# Designing a nanobody against a polymerase nucleotidyl transferase domain

The target is a polymerase nucleotidyl transferase domain-containing protein from the Bacteroidota/Chlorobiota group.

Target sequence: MNSKEKHIIALIKSKIQGKNPEADIILFGSHARGNANNDSDWDILILLKSSDVSRKLEQEYRHELFDVELETGEPISTFVFSKTDWETNHSVTPLYYNISREGIRI

Starting nanobody, numbered sequentially along its chain: EVQLVESGGGLVQPGGSLRLSCAASGRTSSLDIMAWFRQAPGQEREFVAGINLKYGVTLYADSVRGRFTNSRDNSKNTLYLQMNSLRAEDTAVYYCAAQGPPRGGPGEPLNPDIYWGQGTLVTVSS

Computed backbone of the complex, before any changes:
Amino acid sequence: MNSKEKHIIALIKSKIQGKNPEADIILFGSHARGNANNDSDWDILILLKSSDVSRKLEQEYRHELFDVELETGEPISTFVFSKTDWETNHSVTPLYYNISREGIRI
Amino acid sequence: EVQLVESGGGLVQPGGSLRLSCAASGRTSSLDIMAWFRQAPGQEREFVAGINLKYGVTLYADSVRGRFTNSRDNSKNTLYLQMNSLRAEDTAVYYCAAQGPPRGGPGEPLNPDIYWGQGTLVTVSS
Repeated sequence: MNSKEKHIIALIKSKIQGKNPEADIILFGSHARGNANNDSDWDILILLKSSDVSRKLEQEYRHELFDVELETGEPISTFVFSKTDWETNHSVTPLYYNISREGIRI
Repeated sequence: EVQLVESGGGLVQPGGSLRLSCAASGRTSSLDIMAWFRQAPGQEREFVAGINLKYGVTLYADSVRGRFTNSRDNSKNTLYLQMNSLRAEDTAVYYCAAQGPPRGGPGEPLNPDIYWGQGTLVTVSS
């Protein structure tokens, strides 16, 4: 992982942990696999300790990462779930399976 | 370490039924998820059905929903796939897979333990 990528990850981590220090943040997709191109999104999974994640709460986290998009010019796709819901209802999905195989905690 | 052994495959006519079994042995308490995948000749391996072992939540691929059912016995060491209304396109080698919890600290891959069985052949033909 090069220094530009490390800087982007540090900005993402700072924004999210500044909002919620207990959030789990997982990079997945092409940037985690190491085969990203110039058009690839940074795919970011955010898992919250809260038992319920509304659309409004999801948008708050998306807005935090919008500042990183503006600073870096790198598009970010943001996914937000409660950790409990992720590990129960979503754990049987292909998305969960793919993230489990390739994801990196940040 | 976990070993997975599939059984119950065979030759069946269209519209028939088969029940596949996946017996898990070893450190099975370390598993979070079990699933069935299948691979037809010349095709990529595809997801069929999954189950979360702790909570019992299940999911089925659209192509099998309503025809196939995941279940397991009270021991939770054997996963079954009941396959009804079988079609020629269900012909494949069926694999059992199992996965432990994600691991790794900050900056590290999640890297769960992943296990596969040897596969059992299902042929749907007249």

All structures and binding outcomes here are computed, not measured.

## Round 1

Problem: Does predicted binding go up, down or stay flat after Val57Gly in the binder's CDR2?

Solution: Far down, so the starting design remains the reference. Val57 only grazes target Thr88, Asn89 and Val92, yet with glycine no reliable complex is predicted. Such light contacts hardly explain the loss, though glycine may loosen the loop.

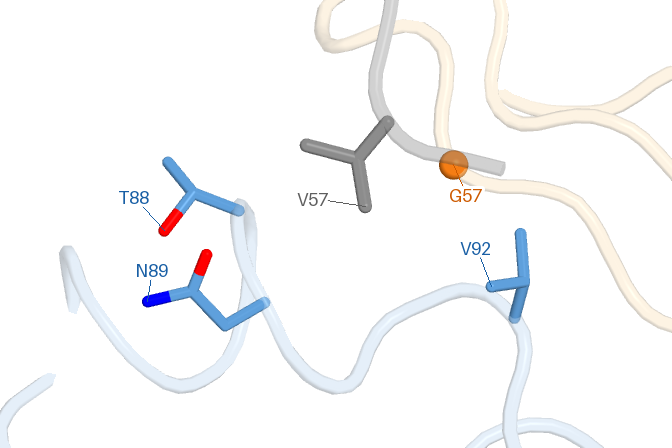
Val57Gly, with the old side chain gray, the new residue orange, and target Thr88, Asn89 and Val92 blue. In every panel, a dashed line is a polar contact in that particular model; the text goes by what most predictions agree on, which may be fewer bonds.

## Round 2

Problem: The bar is to at least match the reference. Does Tyr55Lys + Thr58Asn + Gly107Pro + Glu108Gly clear it?

Solution: No, it is predicted to fall far short, and its placement is uncertain. In the reference, CDR3 residues Gly107 and Glu108 hydrogen-bond backbone to backbone with target Arg105. Rigid proline and flexible glycine could upset that pairing, but the two CDR2 substitutions may contribute.

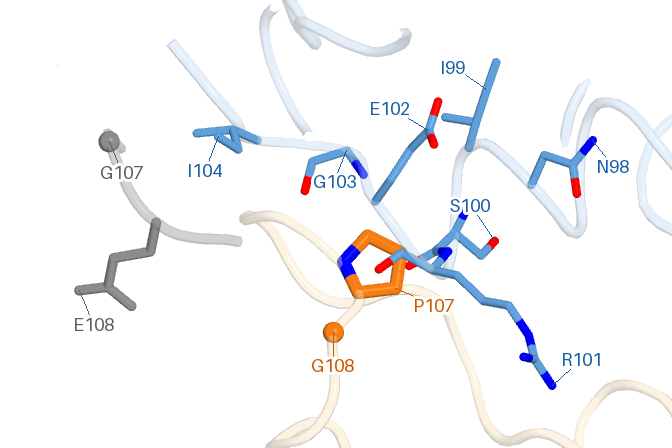
Gly107Pro + Glu108Gly, overlaid on the earlier pose beside target Asn98 through Ile104.

## Round 3

Problem: Is the CDR3 variant Gly104Tyr + Gly105Ser a stronger binder than the reference?

Solution: Yes, it is predicted to be much stronger and becomes the reference. Gly104 offered only a backbone hydrogen bond to target Arg105. Tyr104 keeps it, packs against target Ile26, Leu47, Lys83 and Glu87, and hydrogen-bonds to Glu87. A ring tipped with a hydroxyl suits this partly greasy, partly charged patch.

Binder Ser105 remains peripheral, and binder Leu110 stops packing against target Arg105. Tyrosine is the likelier source of the gain, although the substitutions are not tested separately.

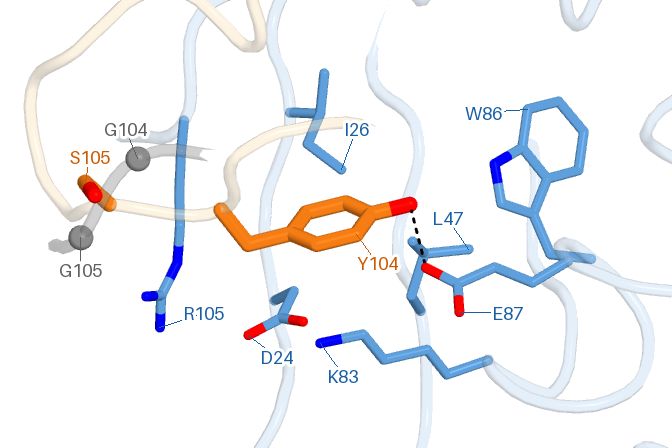
Gly104Tyr + Gly105Ser near target Ile26, Leu47, Lys83 and Glu87, with the old binder overlaid on the new pose.

## Round 4

Problem: Up, down or flat: where does binding go after Met34Val + Leu59Trp + Ser105Glu + Glu108Ser?

Solution: Sharply down in the prediction. Trp59 reaches target Pro94 as well as Val92 and Thr93, but Ser108 loses the backbone pairing with target Arg105, and Val34 loses a faint contact with target Tyr97. The lost pairing may outweigh the extra packing.

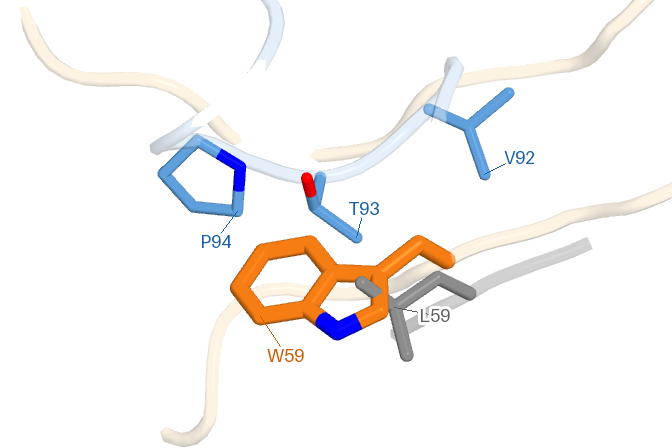
Leu59Trp beside target Val92, Thr93 and Pro94.

## Round 5

Problem: Is Leu59Asn, in CDR2, at least as good as the reference?

Solution: Yes, it surpasses it in predicted binding and is carried forward. Leucine rested against target Val92 and Thr93. Asparagine keeps the Val92 packing and hydrogen-bonds to that residue's backbone. Satisfying the target loop's polar backbone appears to be worth more here than additional nonpolar contact.

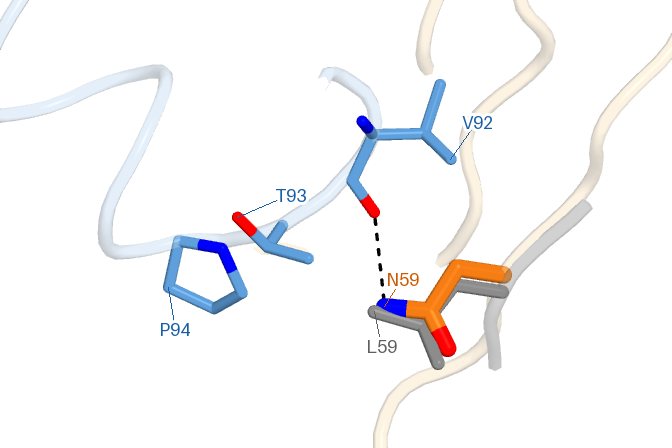
Leu59Asn beside target Val92, Thr93 and Pro94.

## Round 6

Problem: Does Ile51Leu + Thr58Ile + Ser105Arg + Pro106Arg bind more strongly than the reference?

Solution: No, it is modelled as much weaker, with no dependable binding geometry. The replaced residues only brushed target Val92 or Arg105. Two new arginines near the target's arginine could cause repulsion, but no single substitution can be blamed.

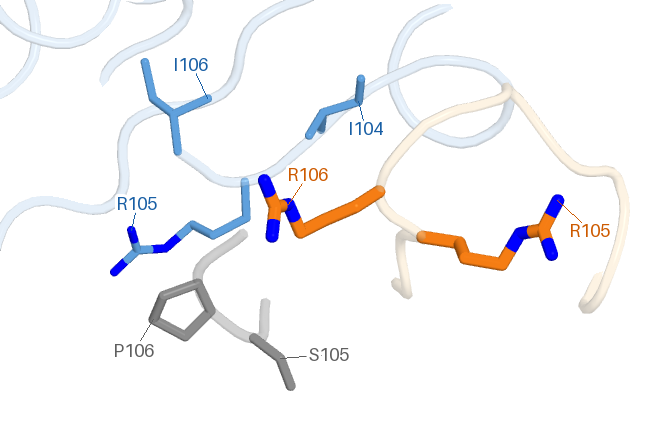
Ser105Arg + Pro106Arg, overlaid on the earlier pose near target Ile104, Arg105 and Ile106.

## Round 7

Problem: Does binding rise, fall or hold after Gly50Ala in CDR2?

Solution: Predicted binding falls steeply. Gly50 makes only glancing contact with target Val92, and adding a methyl group leaves the binder without a convincing placement. The contacts do not explain so large an effect.

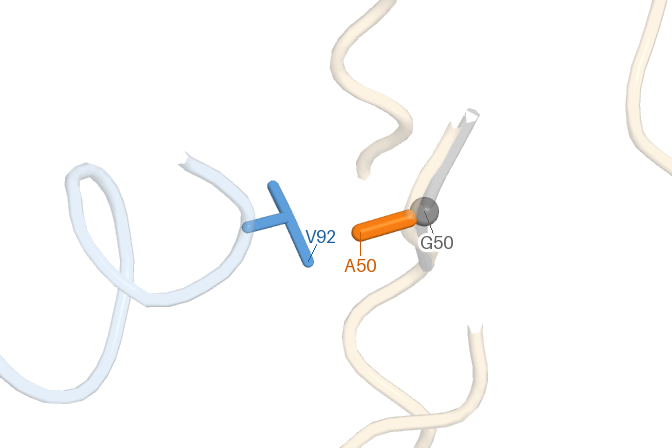
Gly50Ala, overlaid on the earlier pose beside target Val92.

## Round 8

Problem: Can Val57Lys + Asn59Leu + Tyr104Pro + Ser105Gly match or beat the reference?

Solution: No, its computed binding falls far short, and the complex is unresolved. The substitutions remove both the tyrosine that met target Ile26, Leu47, Lys83 and Glu87 and the amide that bonded to target Val92. That plausibly undoes both earlier gains.

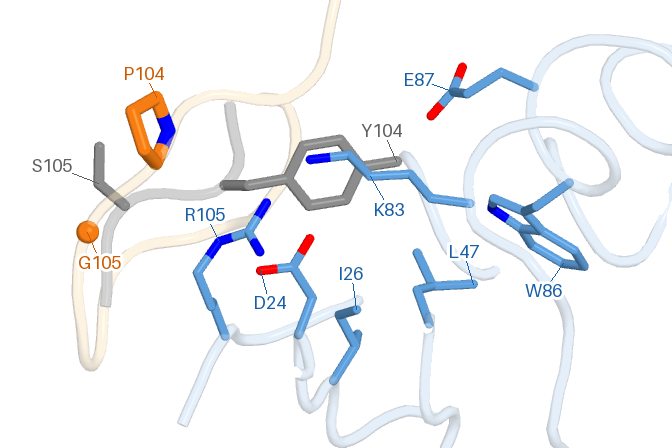
Tyr104Pro + Ser105Gly near target Ile26, Leu47, Glu87 and Arg105.

## Round 9

Problem: Does Asp32Tyr, in CDR1, make a stronger binder?

Solution: No, a far weaker one in the prediction. Asp32 has no consistent target contact, and the tyrosine variant cannot be placed reliably, so the contacts offer no explanation.

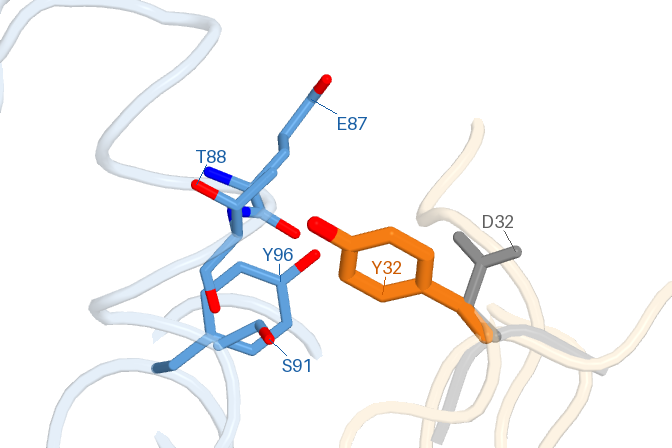
Asp32Tyr, overlaid on the earlier pose near target Glu87, Thr88, Ser91 and Tyr96.

## Round 10

Problem: Is binding up, down or flat after Asp32Tyr + Val57Lys?

Solution: Predicted binding is down. Tyr32 hydrogen-bonds to the backbone and side chain of target Glu87, while Lys57 packs against target Val92, which valine only grazed. Adding lysine softens the loss seen with Asp32Tyr alone, but these contacts do not show why the pair still trails the reference.

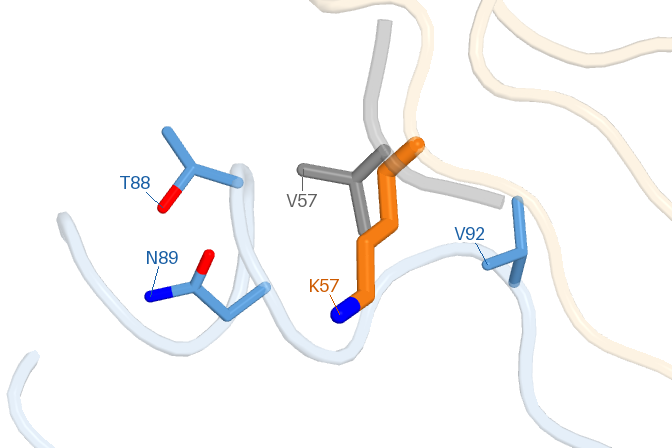
Val57Lys beside target Thr88, Asn89 and Val92.

## Round 11

Problem: Does Ile33Pro + Leu110Gly reach the bar set by the reference?

Solution: No, it is predicted to miss by a wide margin, with no clear bound arrangement. Ile33 packed against target Ser91 and Tyr96, and Leu110 against target Ile26, Ile99 and Gly103. Glycine removes that hydrophobic anchor, and proline may distort CDR1.

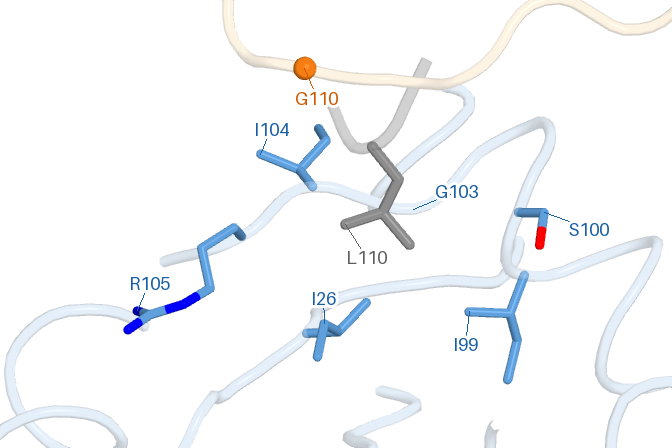
Leu110Gly, overlaid on the earlier pose near target Ile26, Ile99 and Gly103.

## Round 12

Problem: Is Thr58Arg + Leu110Trp stronger than the reference?

Solution: No, it is expected to be much weaker, and its position on the target is uncertain. Tryptophan may be too bulky for leucine's place against target Ile26 and Ile99. Arg58 also introduces charge near target Val92, so the cause is ambiguous.

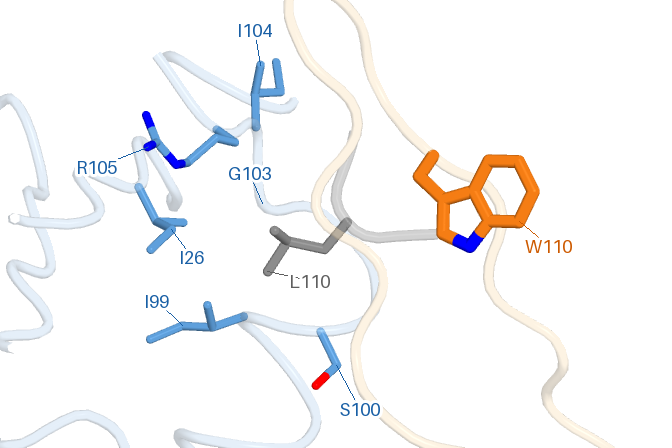
Leu110Trp, overlaid on the earlier pose near target Ile26, Ile99 and Gly103.

## Round 13

Problem: Which way, if any, does binding move after Tyr55Arg + Gln99Leu + Tyr104Ser + Leu110Tyr?

Solution: Far down, as computed. Ser104 retains only the backbone bond to target Arg105, and Leu99 trades a hydrogen bond to target Ser100 for packing against Tyr96. Arg55 still meets target Thr88. Tyr110 keeps leucine's contacts, adding packing with target Arg105 and a hydrogen bond to Trp86. Those additions apparently cannot offset the losses, of which the ring at binder position 104 may be the costliest.

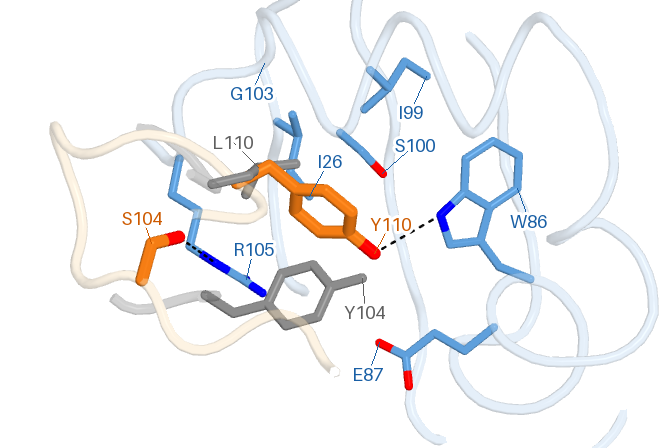
Tyr104Ser + Leu110Tyr near target Ile26, Trp86, Glu87 and Ile99.

## Round 14

Problem: Does Ile51Phe + Pro106Phe at least equal the reference?

Solution: No, predicted binding falls far below it, and no trustworthy complex emerges. Ile51 and Pro106 only skim target Val92 and Arg105, respectively. Bulky rings might reshape the binder's loops, but the contacts leave the reason open.

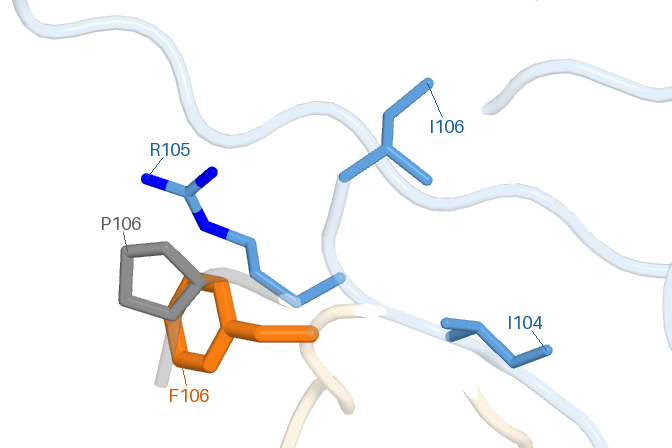
Pro106Phe, overlaid on the earlier pose near target Ile104, Arg105 and Ile106.

## Round 15

Problem: Does Gly50Met + Tyr55Leu + Val57Phe + Tyr104Asp strengthen binding?

Solution: No, modelled binding is far weaker, with no settled placement. Asp104 gives up the aromatic packing and would put a negative charge near target Glu87. That is a plausible penalty, although the three CDR2 substitutions could also matter.

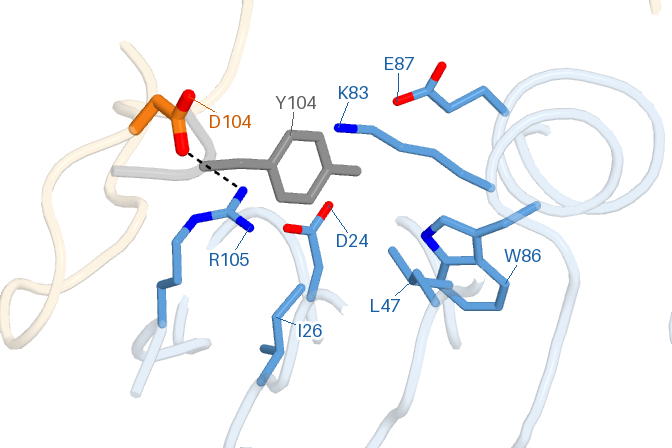
Tyr104Asp near target Asp24, Ile26, Leu47, Lys83 and Glu87.

## Round 16

Problem: Up, down or flat: what follows Asp32Tyr + Gly50Ala + Tyr55Val + Gln99Met?

Solution: Predicted binding goes up, and this variant becomes the reference. Tyr32 hydrogen-bonds to the backbone and side chain of target Glu87, Ala50 packs against target Val92, and Val55 preserves the contact with target Thr88. Flexible, nonpolar Met99 replaces a hydrogen bond to target Ser100 with packing against Tyr96 and Ser100. Elsewhere, binder Leu110 and Ile114 gain contacts with target Ser100 and Tyr97, respectively, while binder Ile33 loses target Tyr96.

Asp32Tyr and Gly50Ala each did badly alone, so their effects appear to depend on the accompanying substitutions. The credit belongs to the combination.

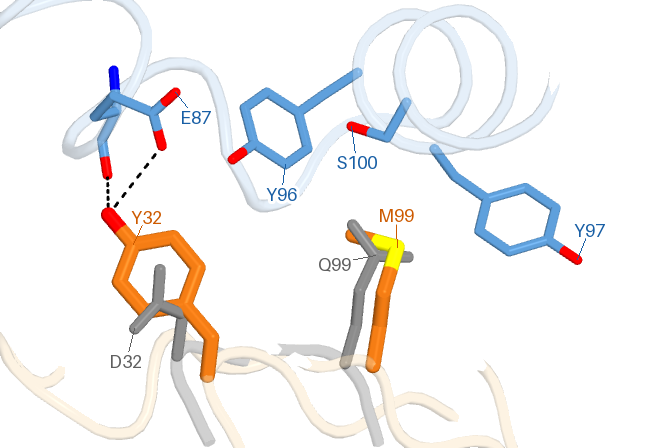
Asp32Tyr + Gln99Met beside target Glu87, Tyr96, Tyr97 and Ser100.

## Round 17

Problem: Does Val55Leu + Asn59Leu + Pro106Ala + Pro112Ser clear the reference's bar?

Solution: No, it is predicted to fall far short and lacks a well-defined complex. Leu59 cannot make asparagine's hydrogen bond to target Val92. The two prolines packed against target Arg105 and Ser100, and replacing them may also slacken CDR3.

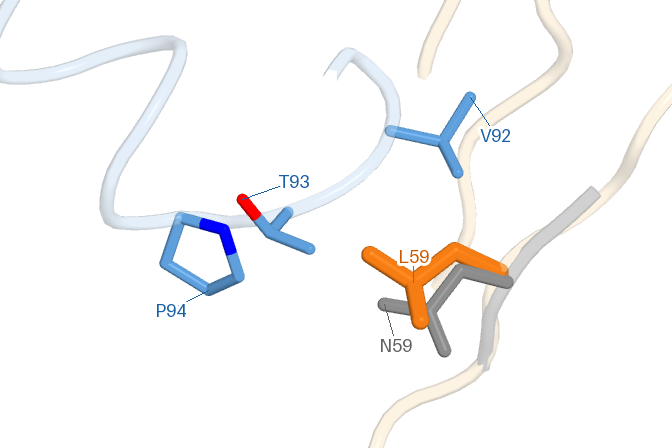
Asn59Leu, overlaid on the earlier pose beside target Val92, Thr93 and Pro94.

## Round 18

Problem: Is Ile33Trp + Leu110Asn a stronger binder than the reference?

Solution: No, it is computed to be much weaker. Trp33 bonds to the backbone of target Ser91 and packs against Tyr97. Asn110 keeps the target Gly103 contacts and bonds to the Ile99 backbone, but loses leucine's packing with Ile26, Ile99 and Ser100. Binder Tyr104 also loses target Leu47, Lys83 and its hydrogen bond to Glu87, suggesting that the two CDR3 anchors support each other.

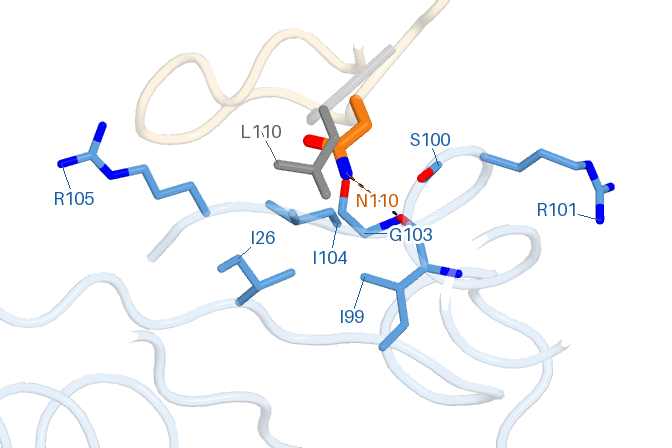
Leu110Asn near target Ile26, Ile99, Ser100 and Gly103.

## Round 19

Problem: Does binding rise, fall or hold after Asn52Tyr + Pro102Asp + Gly107Arg + Leu110Ile?

Solution: Predicted binding falls sharply, and the binder docks differently. Asn52 hydrogen-bonded to target Glu87 and Ser91, whereas Tyr52 meets target Glu69 and Gly73. Asp102 bonds to target Gln59 and His63, Arg107 bonds to the backbone of target Asp39, and Ile110 has no lasting contact. The substitutions probably destabilize the original fit, and the new contacts do not compensate.

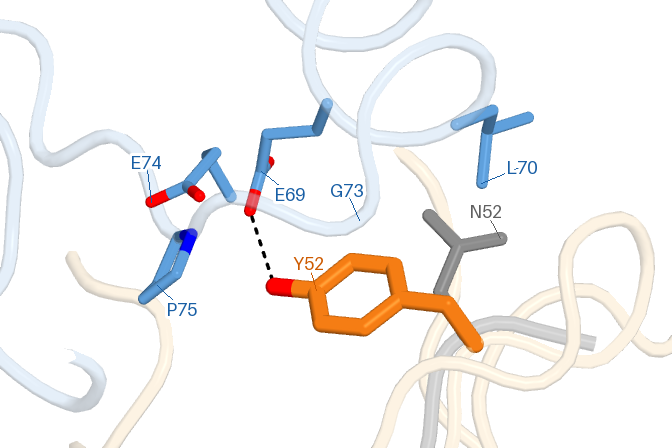
Asn52Tyr near target Glu69 and Gly73, with the old binder overlaid on the new pose.

## What this target wants

The best design comes from round 16 and is predicted to bind far better than the start, with a confidently modelled interface. It carries Asp32Tyr + Gly50Ala + Tyr55Val + Leu59Asn + Gln99Met + Gly104Tyr + Gly105Ser.

Final sequence: EVQLVESGGGLVQPGGSLRLSCAASGRTSSLYIMAWFRQAPGQEREFVAAINLKVGVTNYADSVRGRFTNSRDNSKNTLYLQMNSLRAEDTAVYYCAAMGPPRYSPGEPLNPDIYWGQGTLVTVSS

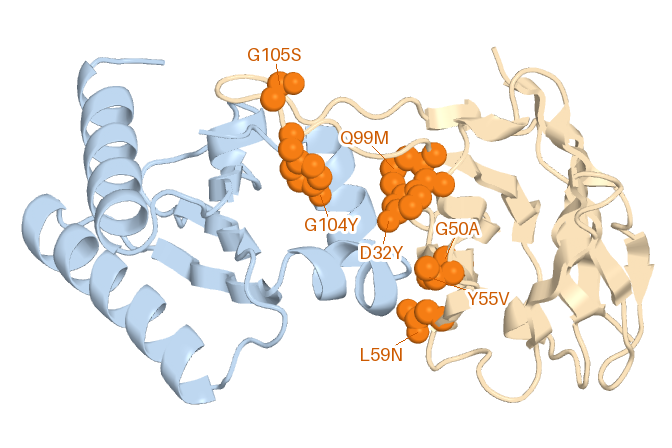
The final complex, with the target pale blue, the binder pale orange and side chains that differ from the start as orange spheres.

The predictions favor two CDR3 anchors: tyrosine at 104, for the mixed patch of target Ile26, Leu47, Lys83 and Glu87, and leucine at 110, for target Ile26 and Ile99. The loop's backbone contributes too, pairing binder positions 107 and 108 with target Arg105, and 110 with target Gly103.

In CDR2, they favor small amides at 52 and 59 that hydrogen-bond to target Glu87, Ser91 and Val92. Binder Tyr32, Ala50, Val55 and Met99 are favored as a set, supplying bonds to target Glu87 and nonpolar packing against Thr88, Val92, Tyr96 and Ser100.

The predictions disfavor glycine at binder position 57, and Asp32Tyr or Gly50Ala in isolation. Variants that replace either anchor or alter Pro106, Gly107 or Glu108 also fare poorly, though that evidence comes entirely from combined substitutions.